# Editing a minibinder against CadC

The target was the cadmium resistance transcriptional regulatory protein CadC from Listeria monocytogenes.

Target sequence: MTVDICEITCIDEEKVKRVKTGLETVEVTTISQIFKILSDETRVKIVYALLTENELCVCDLANIVEATVAATSHHLRFLKKQGIANYRKDGKLVYYSLANERVRDRIKLILLNFEGVGV

Starting binder sequence: NFPNGSLSEEDYEMALAFLDQFVVTDEVRELLQEYIERAGLSIDRLLELIEEAAKGRMTVAQVRARYERRLQ

The predicted pose of the binder on its target:
Amino acid sequence: MTVDICEITCIDEEKVKRVKTGLETVEVTTISQIFKILSDETRVKIVYALLTENELCVCDLANIVEATVAATSHHLRFLKKQGIANYRKDGKLVYYSLANERVRDRIKLILLNFEGVGV
Amino acid sequence: NFPNGSLSEEDYEMALAFLDQFVVTDEVRELLQEYIERAGLSIDRLLELIEEAAKGRMTVAQVRARYERRLQ
């Protein structure tokens, strides 16, 4: 045995080339990041709530997801750091929303078609 | 000038806004504001303490004991 075929030689070079070329158009890092963000049940509930309502204050989100306000705030600050959410202050209340329409559309696609759509 | 606090300015303002959302006694509010300004706890730990103090209707002594336990 002279060479490990998996390490040195492509078996079907045209098939490999087609897939590699296609990968250049796939946002692999972004897709992976979204699933990491959504791997937490509380964060799924949060993004669903923000998809359903244009914006929500932290206290209302905590009631919706049935978690402490502090834990909910932690998730929201994480989502903001990842570019998924933004906030605005209105007096003593902090309101969160999905960051922009592109983020909204991606979340909508995943959550509203989960049963019938593969990733 | 860097205040001797562990919180960024954004986290400091968030903690103050968070505290304003709760009803606590004036004495407890003043103590929690002092803890927000003091170097010691991360933002997450401060928010947990504030919420616990408010929902548990904690006395000043109880809040102080809980804060010191969290510093460990």

Nothing was measured in a laboratory: the structures and the effect of every edit were computed predictions.

## Helix 3 and the middle of helix 1

The first step made the edit L47->E in binder helix 3, and predicted binding went up sharply. The starting design could not be placed reliably on the target, whereas the new E47 lay against target A70, hydrogen-bonded to target S73 and formed a salt bridge with target R77. Leucine can make neither polar bond, so the carboxylate plausibly helped to locate the helix. This variant became the reference, the best design so far and the base for further edits.

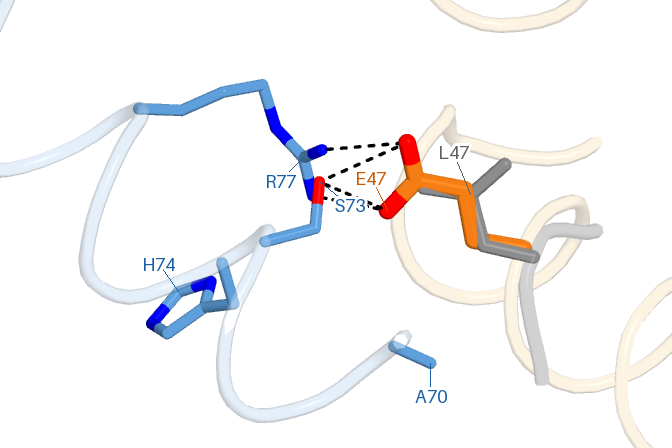
The L47->E site, with the old side chain in gray, the new one in orange, and target A70, S73, H74 and R77 in blue. Here and below, any dashes link polar atoms that lie close in one sampled model; only those that persist from model to model count as bonds in the text.

With A17->M in binder helix 1, the complex was predicted to hold together more tightly than the reference. Alanine had touched only target K89, while methionine also reached target Y87 and V94. A longer, flexible, nonpolar side chain probably covered these strand residues better. The edit was carried forward.

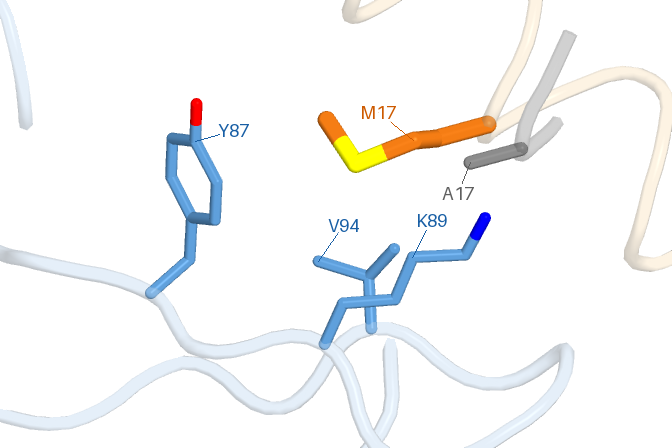
The A17->M edit beside target Y87, K89 and V94.

For Q21->M, a turn further along binder helix 1, the computed change in binding was a decrease. Glutamine had rested against target L93 and V94, and methionine exchanged L93 for target V58. Elsewhere, binder D20 gained a salt bridge with target K92, while binder D44 lost its packing against target H74. These mixed changes gave no clear cause, and the reference stayed as it was.

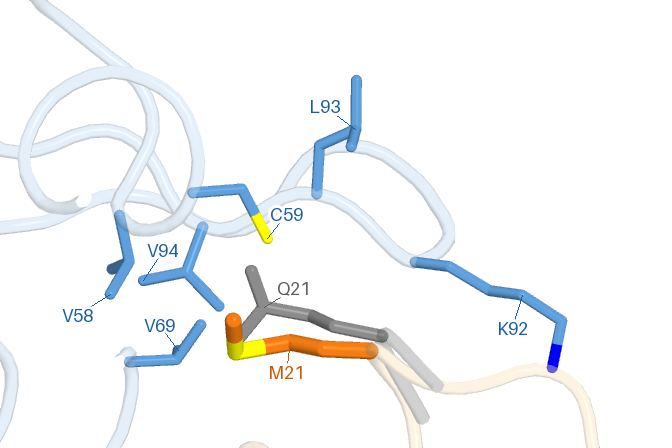
The Q21->M edit with target V58, K92, L93 and V94.

Under D44->Y in binder helix 3, interaction with the target was predicted to be disfavoured. Aspartate had hydrogen-bonded to target H74 and formed a salt bridge with target R77. Tyrosine touched target A70, A71 and H74 but made neither bond, and binder M14 lost contact with target Y87. Broader packing apparently could not replace an acid beside the target's arginine, so D44 was retained.

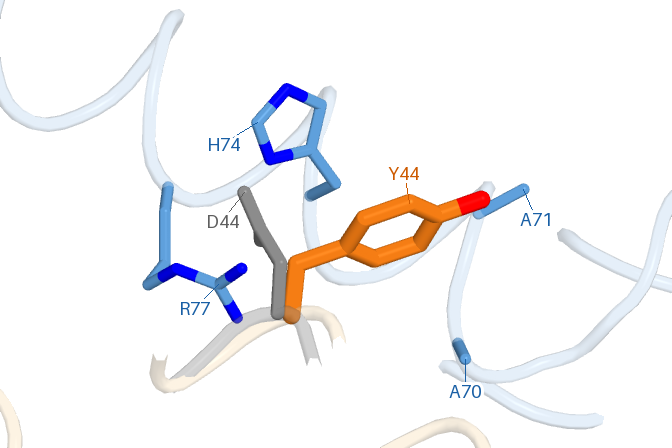
The D44->Y edit among target A70, A71, H74 and R77.

## Across the two binder helices

Taken together, M14->F and Q21->M in binder helix 1 gave a variant that, by prediction, might well bind slightly more tightly than the reference. F14 kept methionine's contacts with target R77 and Y87 and added target K80, although binder E10 lost its salt bridge to that lysine. Binder M21 again lay against target V58 and V94. Since Q21->M alone had been unfavourable, the gain probably depended on the ring, which can pack along the carbon stems of arginine and lysine. Both edits entered the reference.

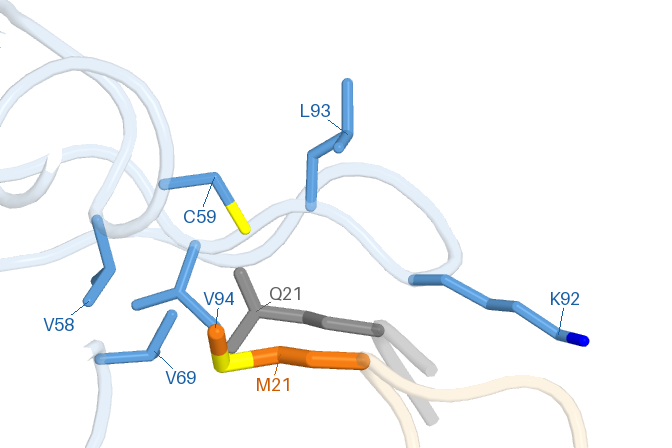
The Q21->M edit of this pair, near target V58, C59, L93 and V94.

The next step put M17->A and E47->M on the binder, and modelled affinity roughly matched the reference. A17 touched only target K89, and M47 lay against target A70, S73 and R77 without polar bonds. Meanwhile, binder E10 regained its salt bridge with target K80, and binder D11 switched from target K81 to R77. These new pairings may have offset the losses, but the two edits could not be judged separately here. Neither was kept.

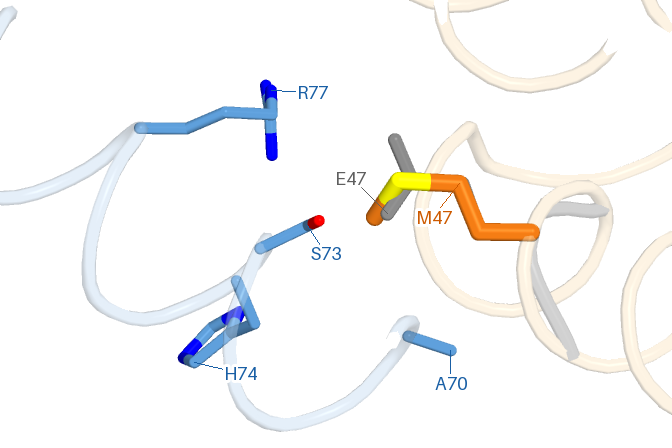
The E47->M edit of this pair, with target A70, S73, H74 and R77.

When D20->Y in binder helix 1 was combined with E51->L in helix 3, predicted binding went down steeply. D20 had formed a salt bridge with target K89. E51 had packed against target T68 and V69 and hydrogen-bonded to the backbone of target V69 and A70, at the start of a helix, where exposed amide groups suit a carboxylate. With both acids replaced, the binder had no dependable placement. Either loss could have been responsible, and both edits were discarded.

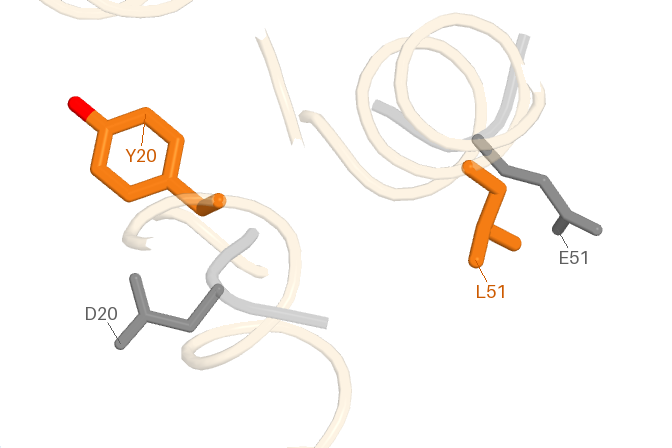
The E51->L and D20->Y edits, with the old binder laid onto the new pose and no target residue near enough to draw.

## The binder loop and the surface around target R77

The complex carrying V23->E, in the loop after binder helix 1, was predicted to be tighter than the reference. Neither valine nor glutamate made a lasting contact with the target, so the contacts did not explain the gain. A longer-range attraction to target K92 was one possibility, as was a better match between a polar side chain and a loop position. E23 joined the reference.

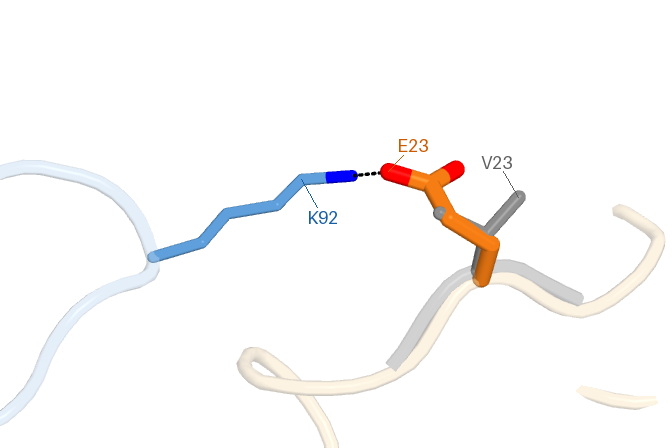
The V23->E edit and target K92.

For E47->M on its own, the computed effect was a decrease in binding. Methionine stayed against target A70 and S73, but the hydrogen bond and the salt bridge to target R77 were gone. Binder D11 paired with that arginine instead, while binder F14 shifted toward target S73 and away from target K80 and Y87. Glutamate thus seemed the better fit, although the earlier neutral pair suggested that its advantage depended on the surrounding sequence. E47 stayed.

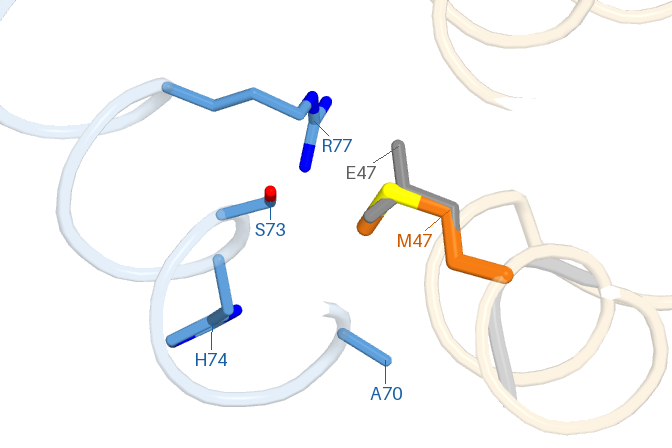
The E47->M edit beside target A70, S73, H74 and R77.

With F14->Y in binder helix 1, the interaction was expected to be less favourable. Tyrosine still touched target R77 and Y87 but no longer K80, and binder E10 and D11 both lost contact with target K81. The added hydroxyl may have shifted the ring or been costly to remove from water. The reference kept F14.

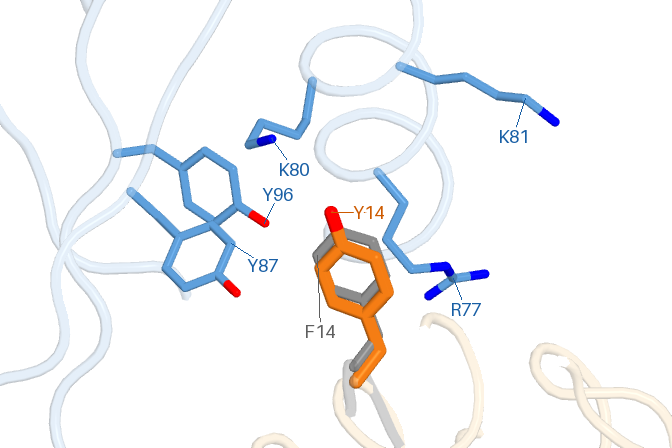
The F14->Y edit among target R77, K80, K81, Y87 and Y96.

As a pair, D44->E and K55->I in binder helix 3 were predicted to leave the design binding less tightly than the reference. E44 made the same kinds of contact with target H74 and R77 as aspartate had. K55 had only grazed target V69, and I55 found no regular partner. Binder E10 and D11 lost hold of target K81, while binder D20 and E23 gained packing against target K89 and K92, respectively. The contacts singled out neither edit, and both were dropped.

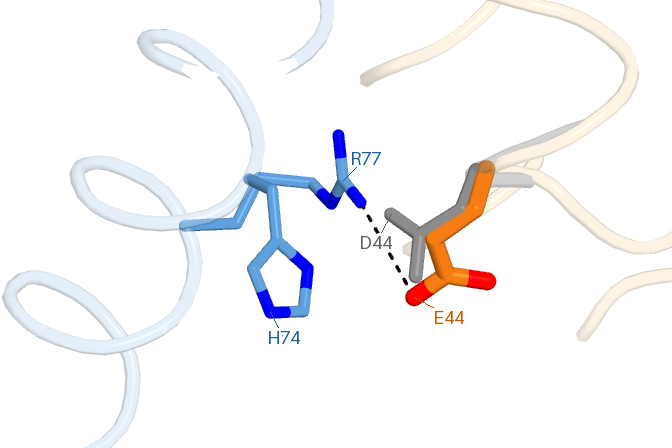
The D44->E edit with target H74 and R77.

## Binder positions around the target's strands

The following step placed M21->Y on the binder, and predicted affinity decreased relative to the reference. Methionine had touched target V58 and V94, whereas tyrosine lay against target C59 and L93. Binder D20 gained a backbone hydrogen bond to target K92, but binder E10 and F14 lost contact with target K81 and K80, respectively. The rigid ring probably could not settle against the two valines, and M21 remained.

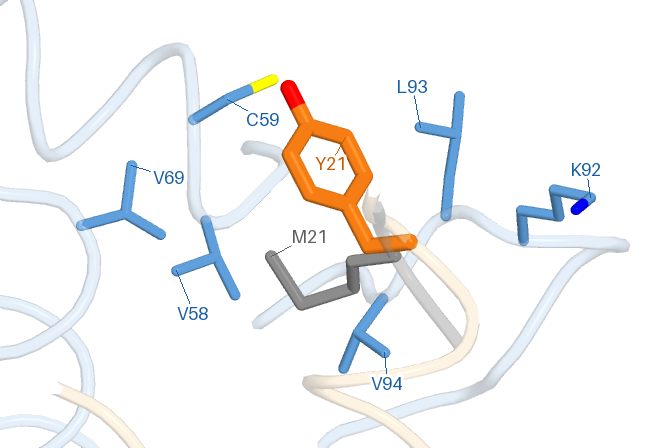
The M21->Y edit near target V58, C59, L93 and V94.

With M17->F in binder helix 1, modelled binding went down. Phenylalanine kept the contacts with target Y87 and K89 but missed V94. Binder F14 moved toward target V94 and Y96 and away from K80, and binder E10 and D11 parted from target K81. The stiffer side chain seemed to rearrange the packing along the helix, and the edit was not kept.

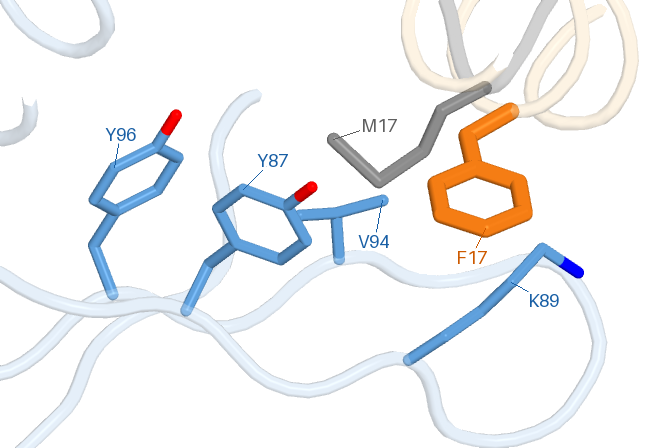
The M17->F edit with target Y87, K89, V94 and Y96.

The variant with E23->P in the binder loop was predicted to bind about as tightly as the reference. Neither residue touched the target consistently, and binder E10 and D11 lost their contacts with target K81 at no evident cost. Because proline is uncharged, this result argued against charge attraction as the whole explanation for V23->E. It also cautioned against blaming other setbacks on target K81 alone. The reference retained E23.

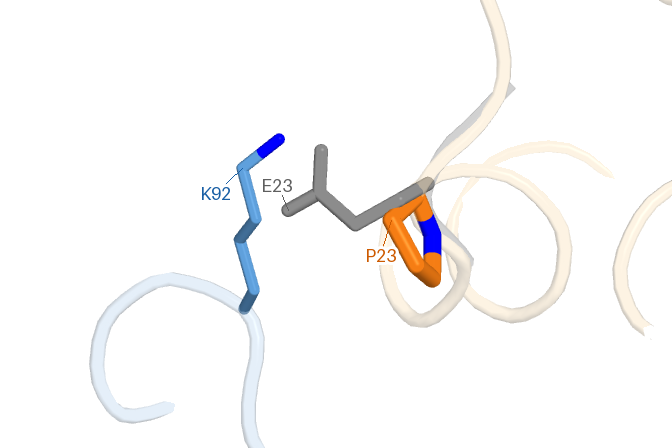
The E23->P edit and target K92.

For M17->W together with E47->R on the binder, the computed change was a large decrease in binding. M17 had covered target Y87, K89 and V94, and E47 had bonded to target S73 and R77, but the new variant could not be positioned with any certainty. Arginine may have been repelled by target R77, and tryptophan may have been too bulky against the strands. Their shares could not be separated, and neither was carried forward.

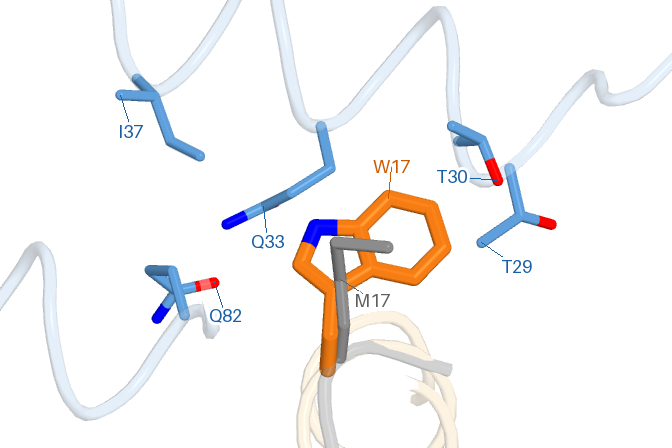
The M17->W edit, with the old binder laid onto the new pose and target T29, T30, Q33, I37 and Q82 drawn.

Under F14->M, which restored the binder's original residue, interaction was predicted to be slightly disfavoured. Methionine kept the contacts with target R77 and Y87 but lost K80, while binder M21 left target V94 and binder E10 left target K81. This reversal isolated position 14 and supported a small advantage for phenylalanine, the only residue tried there that reached target K80. F14 was kept.

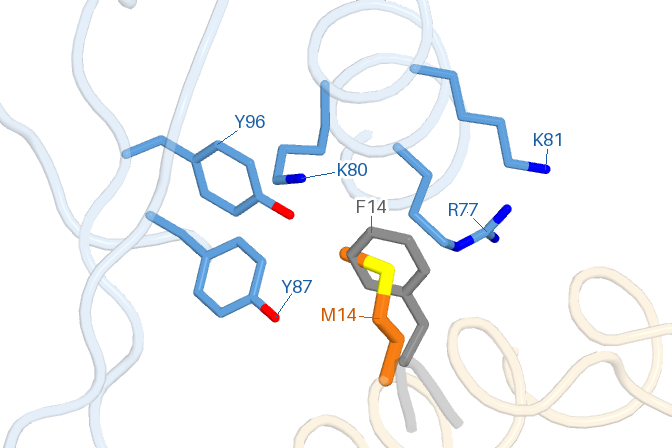
The F14->M edit among target R77, K80, K81, Y87 and Y96.

## The interface as a whole

The best design carried L47->E, A17->M, M14->F, Q21->M and V23->E. It was predicted to bind far better than the start, with a confidently modelled interface.

Final binder sequence: NFPNGSLSEEDYEFALMFLDMFEVTDEVRELLQEYIERAGLSIDRLEELIEEAAKGRMTVAQVRARYERRLQ

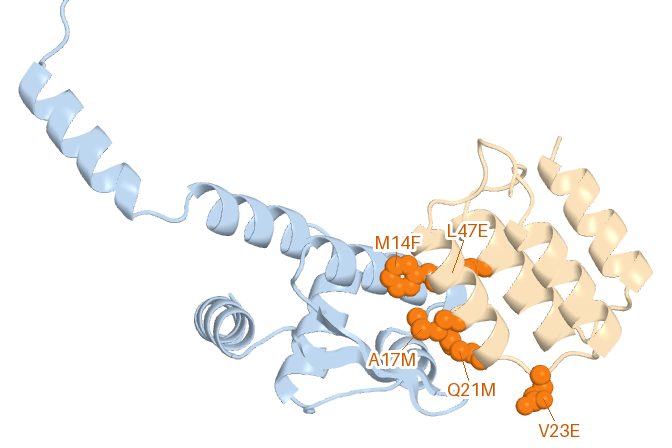
The whole final complex, with the target in pale blue, the binder in pale orange and side chains that differ from the start as orange spheres.

The predictions favoured acidic side chains along binder helix 3: D44 against target H74 and R77, E47 against target S73 and R77, and E51 at the backbone of target V69 and A70. Single edits supported D44 and E47, whereas E51 was tested only together with binder D20, the partner of target K89. Binder F18, F22 and I43 added nonpolar packing along the same target helix but were never edited.

On binder helix 1, the predictions favoured nonpolar side chains of a particular shape: phenylalanine at 14, by a small margin over methionine, and flexible methionine at 17 against target Y87, K89 and V94. Methionine at 21 did better than tyrosine but was never shown to improve on glutamine by itself. At binder loop position 23, glutamate was preferred to valine, and proline did about as well as glutamate.

The changes to avoid, as predicted, were tyrosine at binder positions 14, 21 or 44, phenylalanine at 17, the pairing of E44 with I55 and, in most settings, loss of the acid at 47. The costliest were replacing D20 and E51 together, and combining tryptophan at 17 with a positive charge at 47.